The surface our binder covers is a stretch of beta sheet and a neighbouring loop on a SnoaL-like domain-containing protein from Leucosporidium creatinivorum. The binder, a 70-residue minibinder, lays its second and third helices across it.

Here is the target: MSNTNENNKQVAIEYVNEVWGKGNVDLIDKLMNDKVKLISPLTGPLAGREALKKTIIGLRKSFPEFTSKLISPAIAETVAEGQFVVLRYSSQGKHTGPAYLDVPAGMPKLAQDNTGKQFDLTGIAWLRFEEGRIVEVVEEESALEVLSQLGLVEMKKEV

And here is the starting binder: MKKTIQERVDEAKAAVAAAYKSGNREEISDAQDRLALVEFLAPLEDKRARYGSSPLTDRIIRLIEKELAS

In silico complex, binder last:
């Protein structure tokens, strides 16, 4: 009986909807391995539960209404190479909190408080599982489009 | 000729409409899930068109198509 795939799908759903969608960072200890790795063009690479918690808390301080949700069924697969879930998600936020300065090196900062700038994105997540917990997440979304929506990337006009 | 993603989306939307006419909750949920999976193909095919094939993109497409065929 393949309850493993169904359990992994439920963990992935909670990760998107509860952890990111509602900021329920306490669930990270239940859902994720202590050495979990996250690869995202927006946050840069993160390693470990505490780095992820700090990132989500910091993001939601600057974007208090940040939310995410699943916009596809989760699809689970168990093969010789491992256990995986893939899904599609959407995320939104409005900058009504403090400046957002805690960004990866080289990324532009949202240096002003309460700019009112909004973003709306869709992305793809690939999650790898071991023993019912997430050990790796790869997220793909357009960082350039999000930065543009936040006014951090512009075409220069010539004189 | 293969159907375009948009043609498949249109067909999946029609299936959702038909399921609503049936009034069957499981049929509605199933049709909605299938529409969402067909819509998931669009960004994956766009990535492949822009950046070429990748093992992960191709694998996700195959997983979605397998789910749709079941």
């Amino acid at each position: 009986m393949s309850n493993t795939n169904e359990n992994n799908k439920q963990v992935a759903i909670e990760y998107v909807n509860e952890v990111w969608g509602k900021g329920n960072v306490d669930l990270i200890d239940k859902l994720m391995n202590d050495k979990v790795k996250l690869i995202s063009p927006l946050t840069g690479p993160l390693a470990g539960r505490e780095a992820l918690k700090k990132t989500i808390i910091g993001l939601r301080k600057s974007f208090p209404e940040f939310t995410s949700k699943l916009i596809s069924p989760a699809i689970a697969e168990t093969v010789a190479e491992g256990q995986f879930v893939v899904l599609r998600y959407s995320s939104q936020g409005k900058h009504t909190g403090p400046a957002y300065l805690d960004v990866p090196a080289g990324m532009p900062k949202l240096a002003q408080d309460n700019t009112g700038k909004q973003f709306d994105l869709t992305g793809i997540a690939w999650l790898r599982f071991e023993e019912g917990r997430i050990v790796e997440v790869v997220e793909e979304e357009s960082a350039l489009e999000v930065l543009s929506q936040l006014g951090l990337v512009e075409m220069k006009k010539e004189v | 000729m293969k159907k375009t993603i948009q043609e498949r989306v249109d067909e999946a939307k029609a299936a959702v409409a038909a399921a609503y006419k049936s009034g069957n909750r499981e049929e509605i949920s199933d049709a909605q899930d299938r529409l969402a999976l067909v819509e998931f193909l669009a960004p994956l095919e766009d990535k492949r068109a822009r950046y070429g094939s990748s093992p992960l993109t191709d694998r996700i497409i195959r997983l979605i198509e397998k789910e749709l065929a079941s």

Every structure and outcome here is computed, and none is measured in the lab. Each round alters the best design so far, which we call the template. Changes are always in the binder, and residues numbered above 70 always belong to the target.

We begin with F40->W + P43->V + R59->F. F40 lies against S72, L87, R88 and I124, P43 meets R88, and R59 touches F84 and forms a salt bridge with E77. The result is a predicted equivalent binder, so the template stays. W40 adds V86, V43 only grazes R88, and F59 trades the bridge for V86 and W126. Gains and losses may cancel.

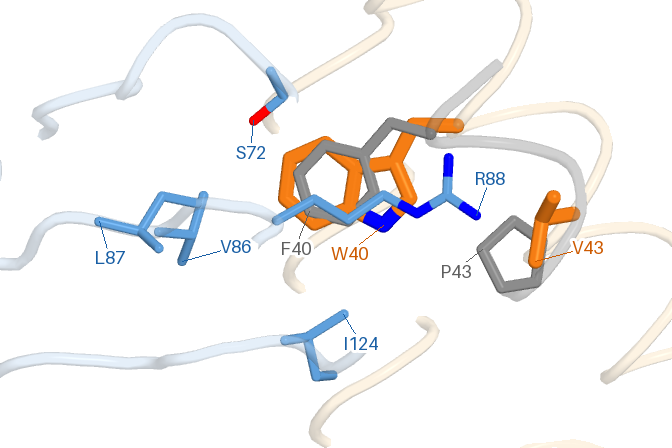
F40->W and P43->V near S72, V86, L87, R88 and I124, with old side chains gray, new ones orange and target residues blue. Each close-up shows one of several predicted models, with close polar atoms joined by dashes; the discussion ignores those that don't recur across predictions.

Next is Q32->E + P43->V, both in helix 2, where Q32 has no lasting contact and P43 meets R88. We class the pair as affinity-enhancing in prediction, and it becomes the template. E32 stays clear of the target, V43 brushes R88 and I124, and binder E67 reaches I75. Removing a proline may steady the helix, though neither change is tested alone.

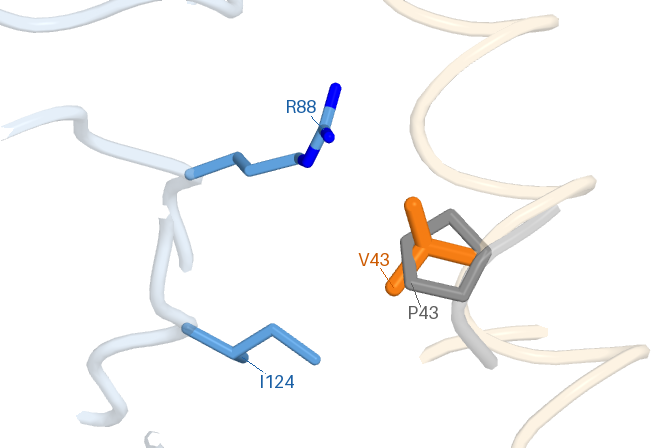
P43->V beside R88 and I124.

Now take F40->L + A42->F. F40 spans S72, L87, R88 and I124, while A42 makes no steady contact. From what the model says, this likely diminishes binding. L40 keeps only R88 and I124, and F42 finds no partner. Leucine probably covers too little of the sheet.

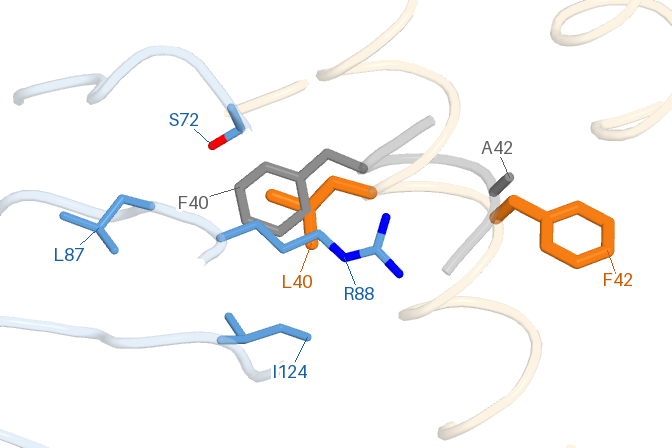
F40->L and A42->F, with S72, L87, R88 and I124.

In L37->V + L44->M, the old leucines touch P73 and I75, and I124, respectively. Predicted binding improves, and we carry both forward. The new residues keep those partners, while binder F40 gains I75 and V86, I60 gains W126, and I64 loses I75. Perhaps the helices settle better onto the sheet.

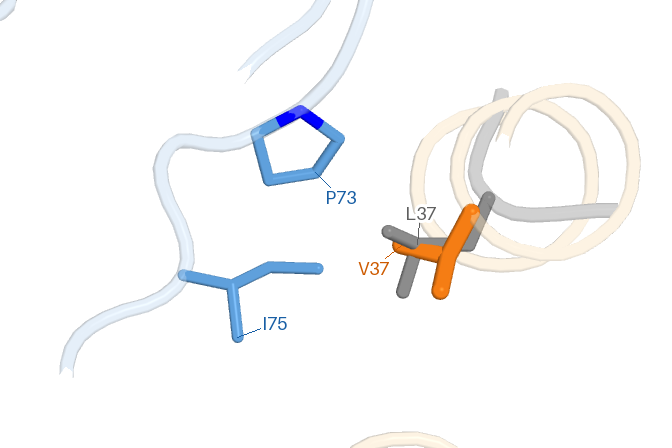
L37->V against P73 and I75.

Then comes D33->S + F40->M. D33 rests on P73, and F40 now covers I75, V86, L87, R88 and I124. We flag this as probably looser than the template in the model. M40 keeps the same partners, but S33 hardly reaches P73. The cost could lie in that weakened loop contact or in losing a rigid ring.

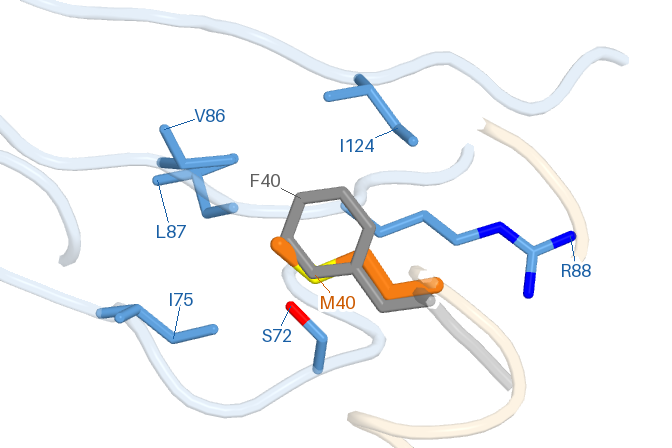
F40->M among S72, I75, V86, L87, R88 and I124.

With A36->S + L63->F, we replace an alanine against S72 and a helix 3 leucine against I75, E77 and V86. This makes a poorer predicted binder. S36 merely skims the loop, F63 exchanges I75 for F84, and the bridge to E77 passes from binder R59 to K66. The ring may fit this spot less well than leucine.

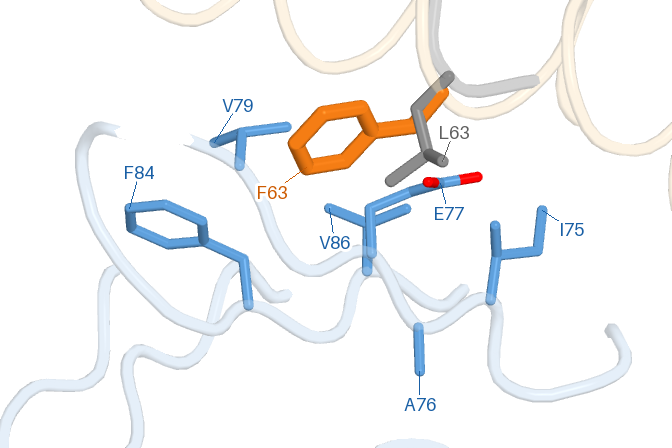
L63->F with I75, E77, F84 and V86.

The next round is D33->T + A36->R + L56->E, whose old residues touch P73, S72 and W126, in that order. The computed classification is strongly affinity-reducing. T33 and R36 make only glancing loop contacts, and binder V37 loses I75. E56 still meets W126, but a carboxylate is plausibly a poor partner for that greasy ring.

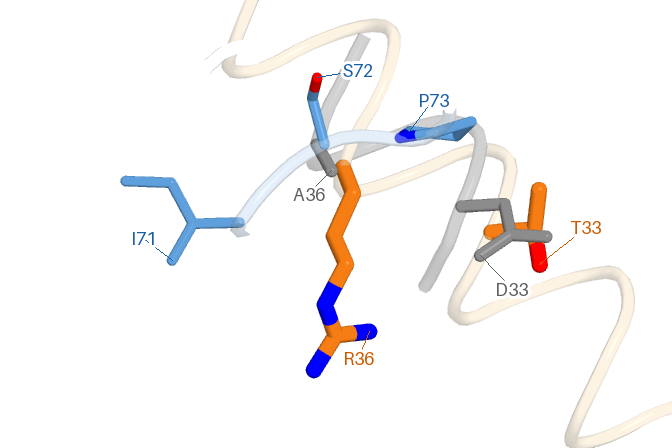
A36->R and D33->T along I71, S72 and P73.

Consider A36->G + E67->M, where A36 sits on S72 and E67 on I75. The model says this likely diminishes binding a great deal. M67 keeps I75, while G36 loses S72 and just brushes P73. Glycine removes a methyl group and tends to loosen helices, which may contribute.

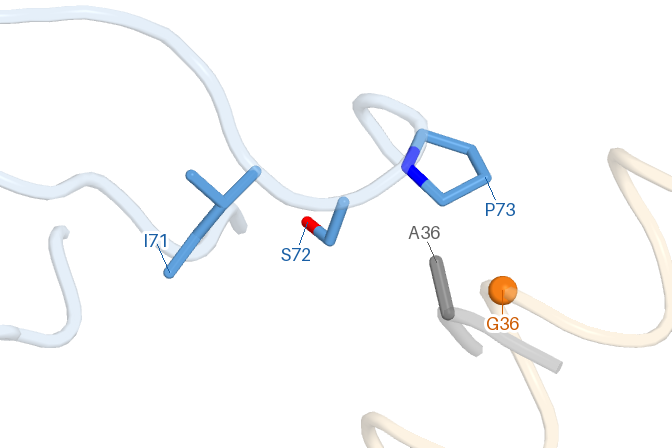
A36->G beside I71, S72 and P73.

In D33->V + L56->I, the outgoing residues contact P73 and W126 respectively. Predicted binding is greatly weakened. I56 retains W126, but V33 scarcely meets P73, and binder V37 again loses I75. Every replacement for D33 has loosened its hold on P73, so aspartate may help seat this part of the helix.

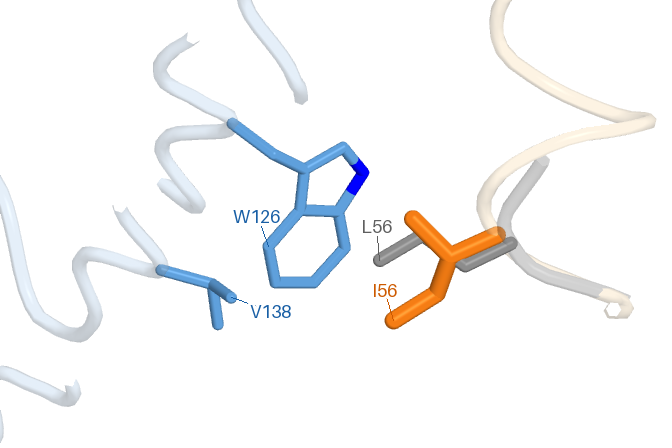
L56->I near W126 and V138.

We turn to R59->A + I60->L. R59 bridges to E77, and I60 touches V86 and W126. The prediction flags this as probably far looser. A59 loses touch with the target, L60 keeps only V86, and binder V37 and L63 both let go of I75. Binder K66 takes over the bridge, which seemingly cannot make up for the lost packing.

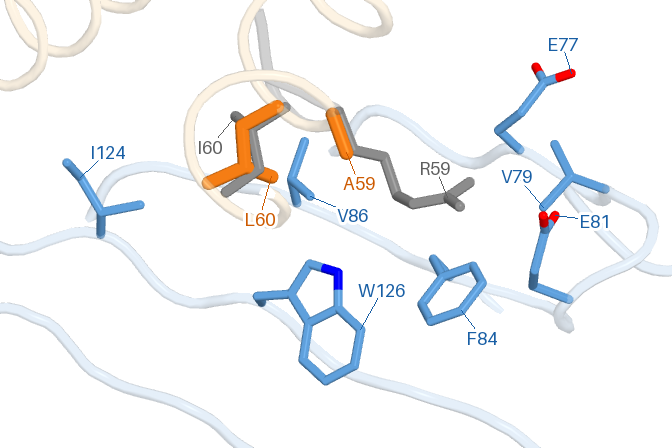
I60->L and R59->A, with E77, F84, V86 and W126.

Now we have V37->L + L56->M + R59->F. V37 touches P73 and I75, L56 touches W126, and R59 pairs with E77. These make a better predicted binder, our new template. The restored L37 keeps both partners, M56 extends to V138, and F59 lies against V79, F84 and W126, while binder K66 bridges to E77. Helix 3 probably gains by covering more nonpolar surface with that charge still paired. Since R59->F also appears in the neutral first round, its company may matter.

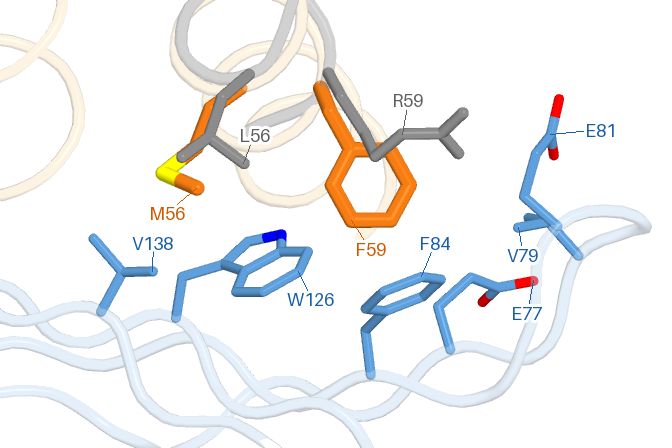
R59->F and L56->M near E77, V79, F84, W126 and V138.

Next, L37->M + F59->V replaces a leucine on P73 and I75 and the ring on V79, F84 and W126. The predicted class is strongly affinity-reducing. M37 holds its contacts, but V59 has no steady ones. Like alanine, valine appears too short to reach the patch.

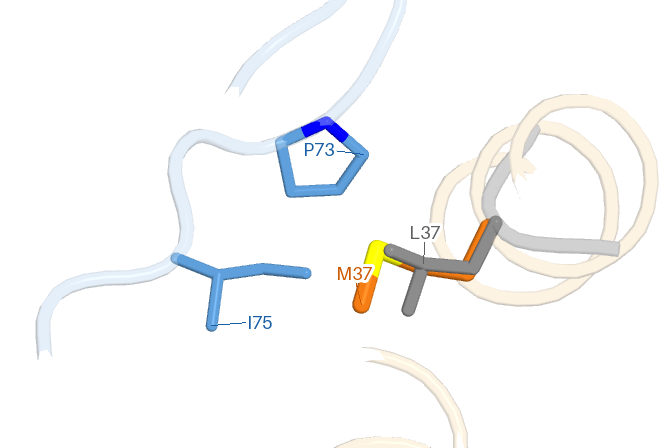
L37->M against P73 and I75.

For V9->L + I64->L, V9 sits in helix 1 without steady target contact, and I64 touches I75. The model suggests essentially no effect on binding, and we keep the template. L9 stays off the interface and L64 still meets I75, so either branched side chain seems to serve there.

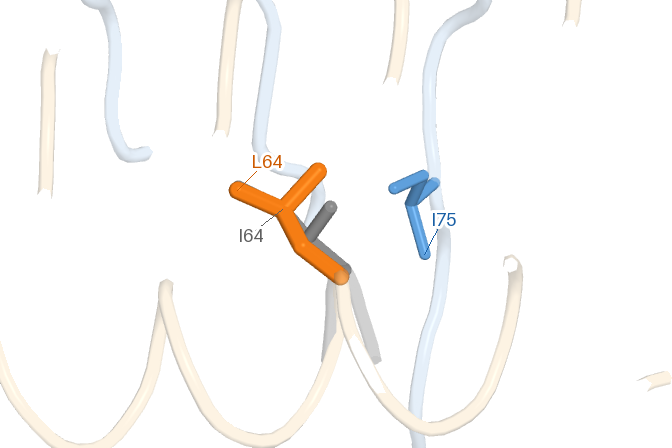
I64->L beside I75.

Take V43->F + F59->W, with V43 on R88 and F59 on V79, F84 and W126. Computed binding is much weakened. F43 adds I124, and W59 swaps V79 for E77. Both still make contact, so the reason is unclear, though the larger rings may crowd the interface.

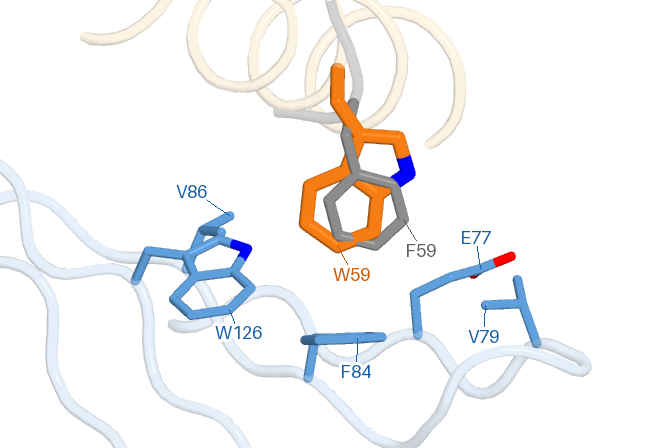
F59->W among E77, V79, F84 and W126.

Then we try F40->W + K47->R + F59->M. F40 covers V86, L87, R88 and I124, K47 touches I124, and F59 has its same nonpolar patch. We flag this as probably much looser in the model. W40 trades I124 for S72, R47 leaves I124 to bridge with E140, and M59 keeps only F84. The lost packing plausibly outweighs the new salt bridge.

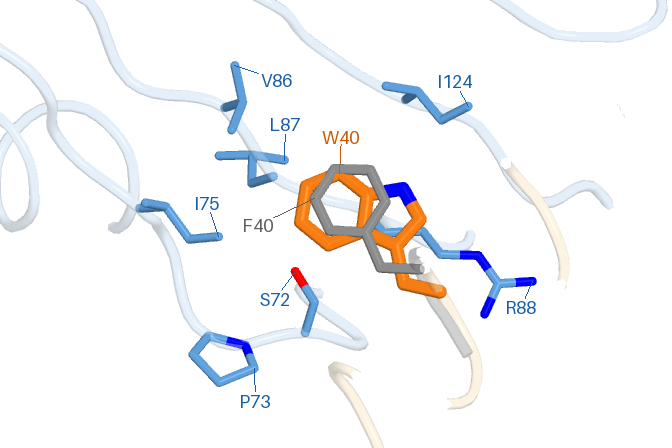
F40->W with S72, V86, L87, R88 and I124.

In M56->H + E67->L, M56 lies on W126 and V138, and E67 on I75. This makes a far poorer predicted binder. The binder shifts position: H56 leaves W126 for the target's I39 and E140 while keeping V138, and L67 moves to E77. Binder L37 loses P73 and F59 loses V79. Either change could be unseating the helices.

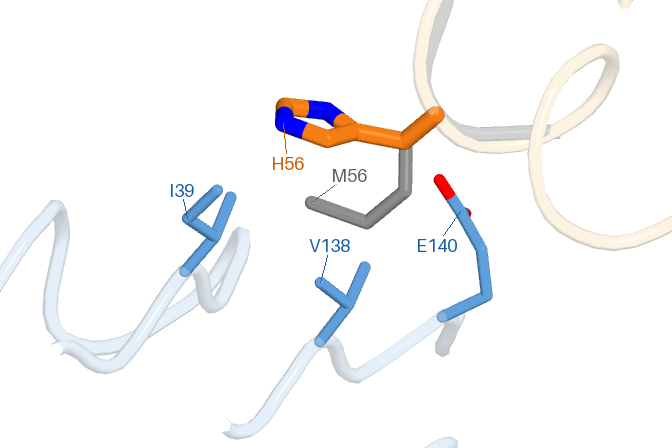
M56->H near the target's I39, V138 and E140, with the old binder laid onto the new pose.

The best design overall comes from round eleven. It carries Q32->E + P43->V + L44->M + L56->M + R59->F, has a confidently modelled interface, and is predicted to bind far better than the start.

Its sequence is: MKKTIQERVDEAKAAVAAAYKSGNREEISDAEDRLALVEFLAVMEDKRARYGSSPMTDFIIRLIEKELAS

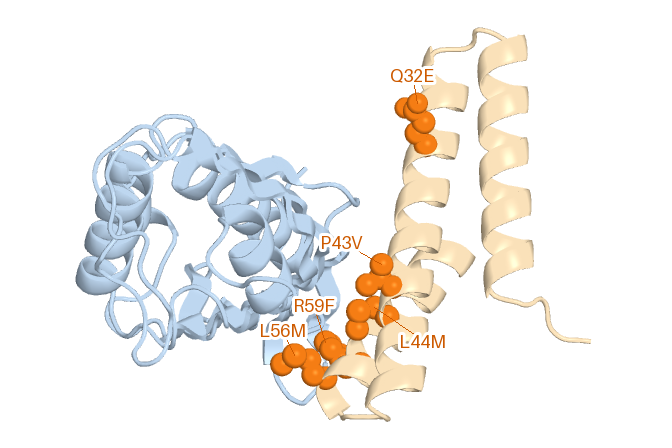
The final complex, with the target pale blue, the binder pale orange and side chains that differ from the start as orange spheres.

So what does this target want? With the caution that changes always come in groups, the predictions favor nonpolar coverage of the sheet. On helix 2, that means phenylalanine at 40 over V86, L87, R88 and I124, leucine or valine at 37, valine at 43 and methionine at 44, with D33 and A36 kept beside the loop. On helix 3, it means methionine at 56 and phenylalanine at 59 around W126, aliphatic residues at 60, 63 and 64, K66 paired with E77, and E67 kept next to I75.

The predictions argue against short side chains at 59, polar ones at 56, and losing the ring at 40. They also discourage bulk for its own sake, since no design with a new tryptophan, or with a ring at 43 or 63, comes out ahead.